Mutating a minibinder against a Bacteroidota VOC domain-containing protein

The target is a VOC domain-containing protein from Bacteroidota, possibly a single domain of it.

Target sequence: MEIKSLQLFCQSVSRQKVFYQDLLGIAGSSTSESTLDLSFKENLLTFKESDNTCYYHFAFLIPTGSLESAIEYLESKSIDVLPFKGEKIVEFGTGRAIYFYDPEGNIAEFIERPSLNYPGKKEFEIGDVIKVNEIGLPCKATLSMSRRLMEDYGVVPVQKNLLSSEFRWIGDFNGVFIVTKIGRPWKPTKKPGIVNDFRIRFSTPKGVFDLSFQDNEVVENNSDK

Starting minibinder sequence: MKTKEELYQDMLGELSQQLAKKYGLDDEDAVHIYPSFNYNFGGQDLTLEQVKAKLEAIAKRFA

All structures and binding outcomes here are computed predictions, and none comes from an assay.

The first mutant is Asp26Tyr. Asp26 sits in a binder loop and forms a salt bridge with the target's Arg184. This mutant is a poorer predicted binder than the starting design, which remains the working design. The model cannot place it on the target with confidence, probably because a neutral aromatic ring cannot replace the charge pairing.

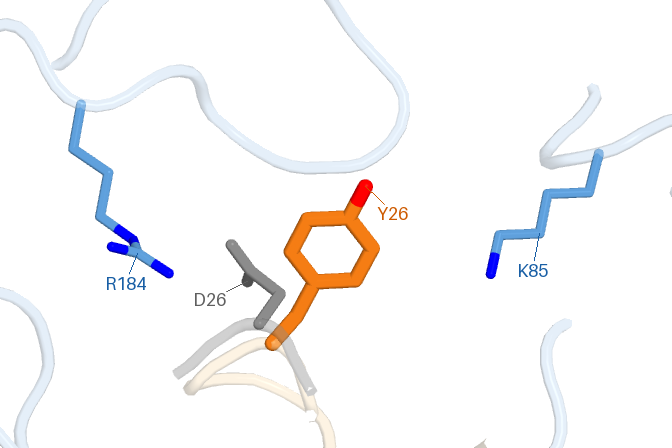
Asp26Tyr beside target Lys85 and Arg184, with the old side chain in gray, the new one in orange and target residues in blue. Dashes in these pictures mark polar contacts in a single prediction; the text counts only contacts that most of the models share.

His32Arg changes a residue in the binder's second helix that lies against target Phe92 and Trp169. The result is a poorer predicted binder, with no reliable bound structure. A long, charged arginine may fit this aromatic patch less well than a compact imidazole ring.

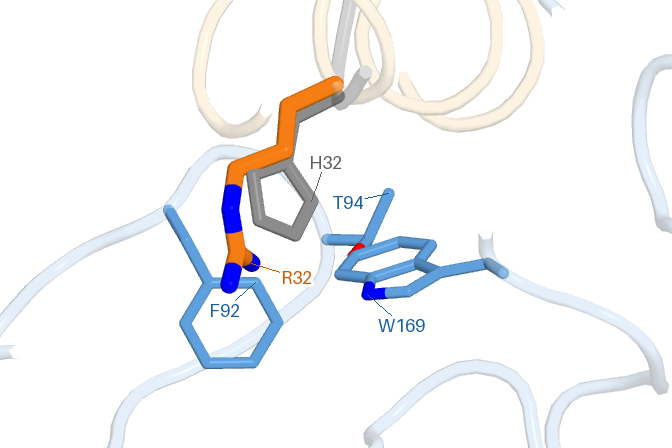
His32Arg with target Phe92, Thr94 and Trp169.

One turn along that helix comes Ser36Leu. The serine hydrogen-bonds to the backbone of target Phe92 and rests on Gly93. The leucine version is a poorer predicted binder, and its placement is uncertain. Leucine has no hydroxyl to offer, and its bulk probably crowds a spot so close to the target's main chain.

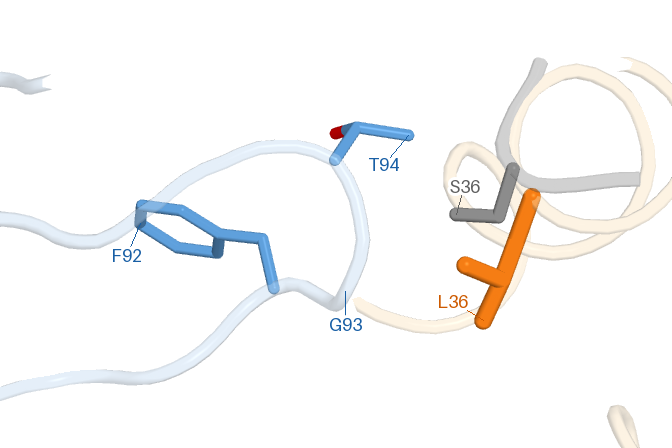
Ser36Leu with target Phe92, Gly93 and Thr94.

Asp26Glu lengthens the loop residue that pairs with target Arg184 by one methylene. This too is a poorer predicted binder, and no dependable pose emerges. Since the charge is preserved, the position seems to depend on aspartate's particular reach, or on the way it shapes the loop.

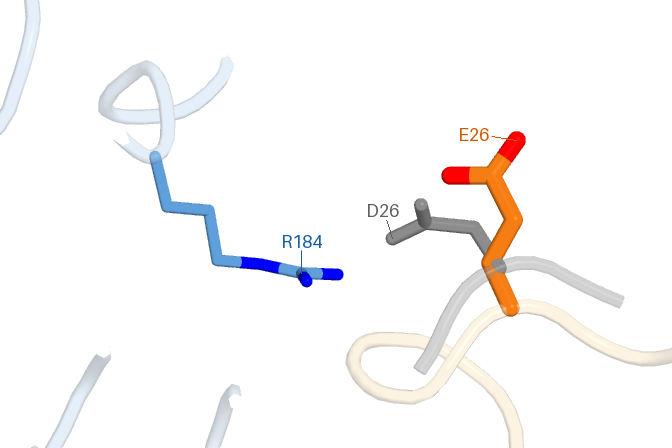
Asp26Glu with target Arg184.

In Glu28Trp, the residue replaced is a glutamate early in the second helix that leans on target Phe167 and Lys187. The mutant is a poorer predicted binder, without a well-defined position on the target. The indole may be too large, and it removes a negative charge from beside the lysine.

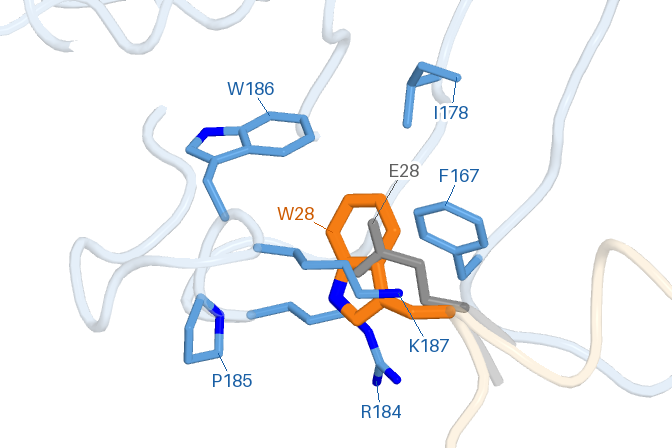
Glu28Trp with target Phe167, Ile178, Arg184, Pro185, Trp186 and Lys187.

Val31Phe enlarges a second-helix residue that sits on the target's strand residues Phe167 and Trp169. It is about as good a predicted binder as the working design and is not carried forward. The phenylalanine meets the same aromatic partners. Nearby, binder Asp26 gains a salt bridge to target Lys187 and binder Asp27 one to Arg184, while binder Glu28 no longer rests on Lys187. The site apparently accommodates a larger nonpolar group without rewarding it.

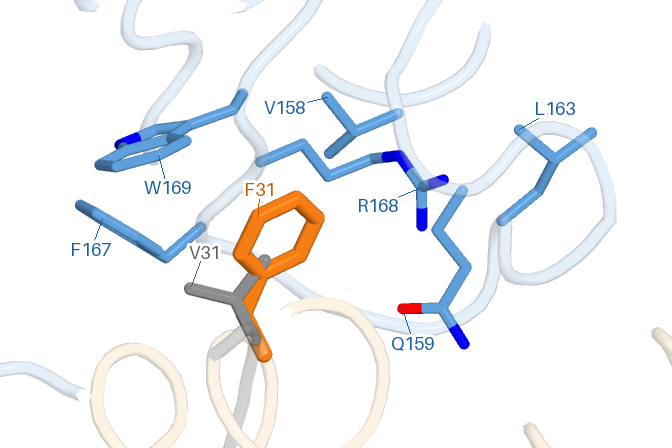
Val31Phe with target Val158, Gln159, Leu163, Phe167, Arg168 and Trp169.

Asn40Lys lies farther along the second helix, where the asparagine only grazes target Gly93. This mutant is a better predicted binder and becomes the working design. The lysine makes the same marginal contact, so the interface does not explain the gain. Lysine's greater preference for helices is one possible contribution.

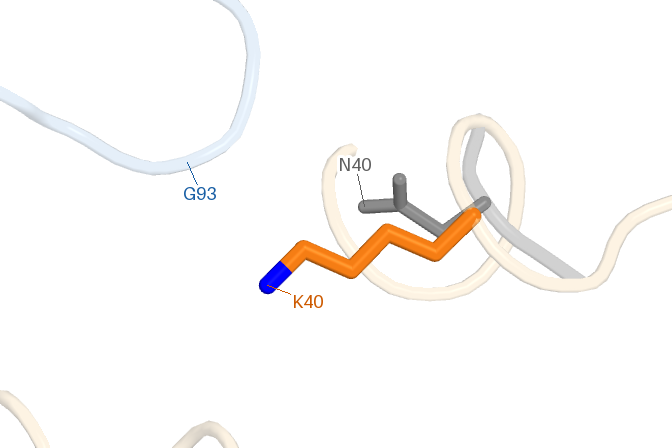
Asn40Lys with target Gly93.

Asp26Tyr is now tried on the design carrying Lys40, where the aspartate still pairs with target Arg184. Again the mutant is a poorer predicted binder that cannot be docked with confidence. The same result in both backgrounds strengthens the case that this loop position needs its short acidic side chain.

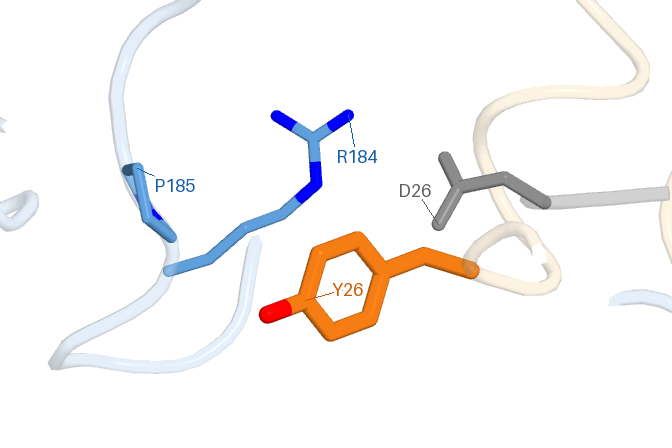
Asp26Tyr with target Arg184 and Pro185.

Asp29Ala trims a second-helix aspartate that forms a salt bridge with target Lys187. The alanine mutant is a far poorer predicted binder, and its bound arrangement is unresolved. Alanine generally suits helices, so the likelier cause is the missing carboxylate opposite the target's basic loop.

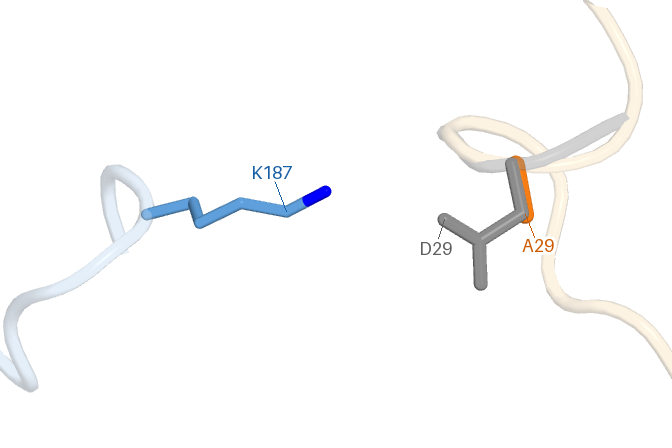
Asp29Ala with target Lys187.

Tyr34His alters a second-helix tyrosine that covers target Val158 and Gln159. A poorer predicted binder results, with no trustworthy pose. The smaller, more polar histidine probably buries less of this stretch of target loop.

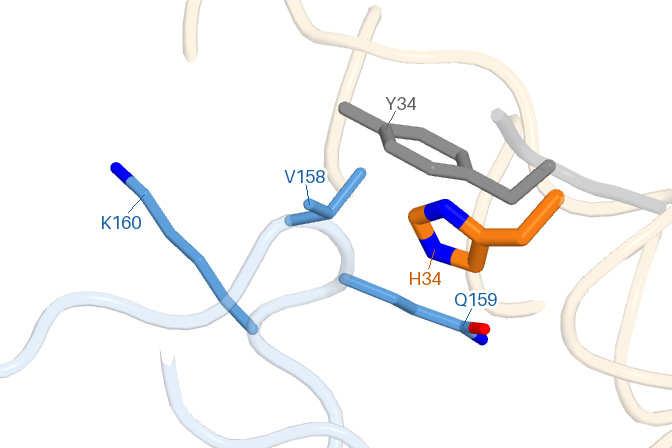
Tyr34His, laid onto the earlier design's pose, with target Val158, Gln159 and Lys160.

His32Phe puts a different ring at the binder position facing target Phe92 and Trp169. It is a far poorer predicted binder, and the model finds no convincing complex. Aromatic character alone is evidently not enough. Taken with the arginine mutant, this suggests that the site favors histidine's particular combination of small size and polar ring nitrogens.

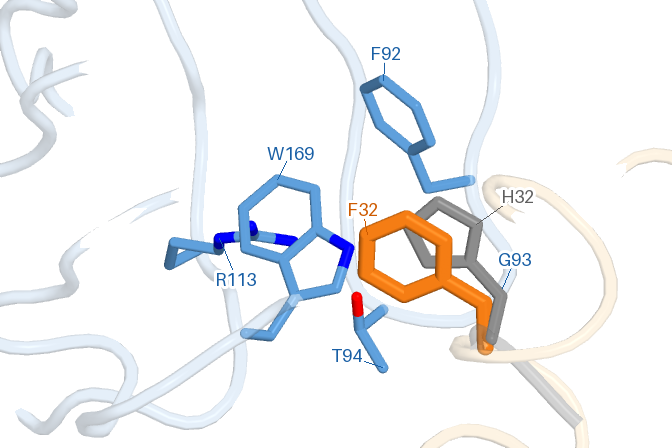
His32Phe with target Phe92, Gly93, Thr94, Arg113 and Trp169.

Val31Tyr returns to the binder valine on target Phe167 and Trp169. This mutant is a poorer predicted binder. The tyrosine keeps both partners, reaches target Gln159 and Arg168, and hydrogen-bonds to the backbone of Trp169. However, binder Tyr34 loses target Val158, and binder Asp27 comes close to the like-charged target Glu166. Phenylalanine was tolerated here, albeit before Lys40 was introduced, so the added hydroxyl may shift the helix at its neighbors' expense.

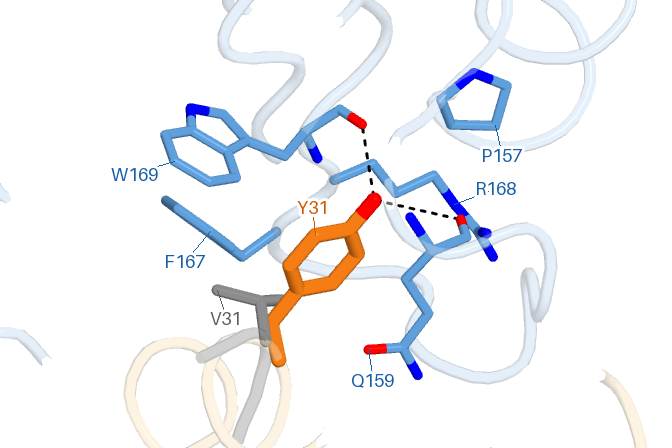
Val31Tyr with target Pro157, Gln159, Phe167, Arg168 and Trp169.

Pro35Gln replaces a proline within the second helix, which in the working design contacts target Thr94 and Phe173. The mutant is a far better predicted binder and takes over as the working design, with Lys40 retained. Gln35 keeps only the Phe173 contact. Binder Asp26 gains a salt bridge to target Lys187, and binder Asp27 settles against Ser164. Meanwhile, binder Glu28, His32 and Tyr39 lose their packing on target Lys187, Trp169 and Pro114, respectively. These exchanges do not obviously account for so large a gain. Proline cannot donate a backbone hydrogen bond, so glutamine may allow a more regular helix that seats better as a whole.

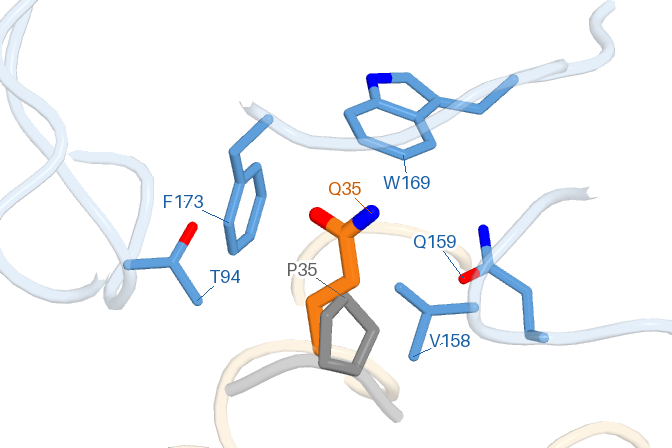
Pro35Gln with target Thr94, Val158, Gln159, Trp169 and Phe173.

Gly13Glu adds a side chain in the binder's first helix, where the glycine only brushes target Asn161. As a predicted binder it is roughly level with the working design, so Gly13 stays. The glutamate lies along target Gln159 through Leu162 and hydrogen-bonds to the backbone of Lys160, Asn161 and Leu162, as well as to Asn161 itself. The cost of taking a carboxylate out of water may cancel what these bonds provide.

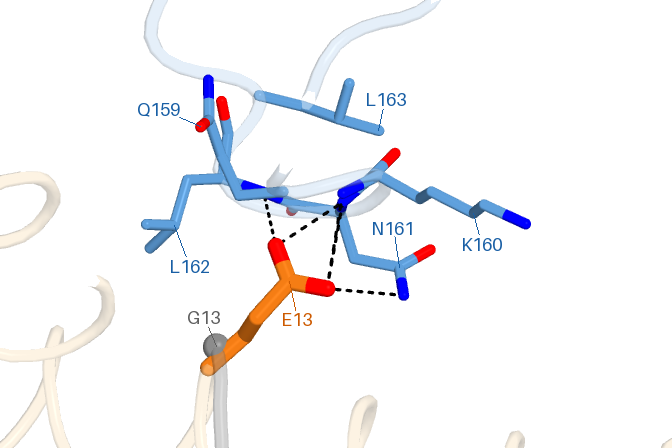
Gly13Glu with target Gln159, Lys160, Asn161, Leu162 and Leu163.

Asp27Ser changes the start of the second helix, where the aspartate both rests on and hydrogen-bonds to target Ser164. This is a better predicted binder, and the mutation is kept. Ser27 preserves the hydrogen bond without the packing, and binder Gln17 gains a hydrogen bond to the backbone of target Asn161. Serine is well suited to capping a helix, and losing the negative charge may ease repulsion from target Glu166.

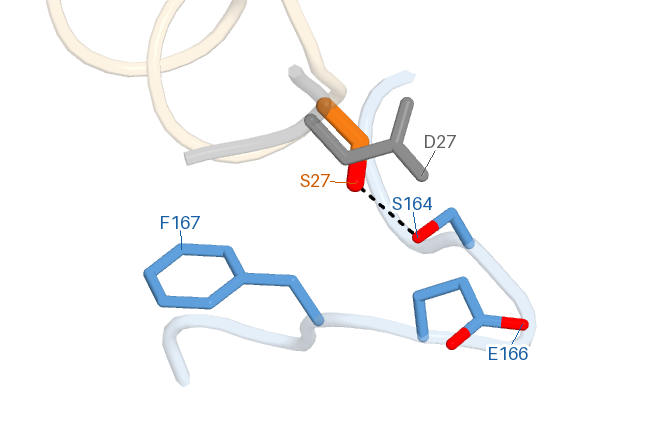
Asp27Ser with target Ser164, Glu166 and Phe167.

The best design overall is Asp27Ser/Pro35Gln/Asn40Lys. It is a far better predicted binder than the starting design, and its interface is modelled with confidence.

Final minibinder sequence: MKTKEELYQDMLGELSQQLAKKYGLDSEDAVHIYQSFNYKFGGQDLTLEQVKAKLEAIAKRFA

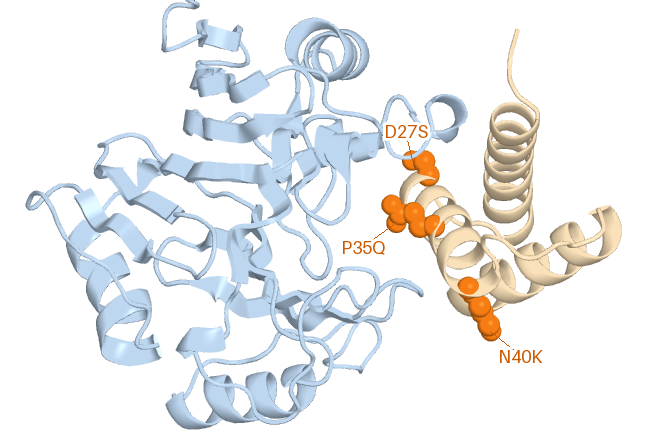
The final complex, with the target in pale blue, the binder in pale orange and side chains that differ from the start as orange spheres.

For this target, the predictions favor a binder whose second helix carries most of the interface. At its center, position 31 suits a nonpolar side chain, with valine meeting target Val158, Leu162, Phe167 and Trp169. Phenylalanine there adds nothing, and tyrosine is best avoided. Binder Tyr34 supplies a broad ring over target Val158, Gln159 and Leu162, where histidine does less well. Position 35, facing target Val158 and Phe173, strongly prefers glutamine to proline.

Around target Phe92 and Gly93, the predictions favor compact polar residues. Binder His32 is preferred to arginine and especially to phenylalanine, and Ser36, with its hydrogen bond to the target backbone, is preferred to leucine. Lysine is favored over asparagine at binder position 40, for reasons that remain unclear.

Toward target Arg184 and Lys187, the predictions favor acidic residues: aspartate rather than glutamate or tyrosine at binder position 26, and glutamate rather than tryptophan at 28, which ends up bridging both basic residues. Binder Asp29 is also worth keeping, since alanine there was very costly, although it is not among the final design's contacts. Position 27 faces target Ser164 and does better with a small neutral hydrogen-bonding side chain.

In the final model, binder Gln9, Asp10 and Gln17 hold the target's Gln159 to Leu162 segment, binder Tyr39 lies on target Thr94 and Ser115, and binder Phe62 meets target Phe92, though none of these binder residues was varied. Extra contacts alone, as at binder positions 13 and 31, bring no predicted gain. What the predictions favor is a proline-free second helix with closely fitting side chains and negative charge directed at the target's basic loop.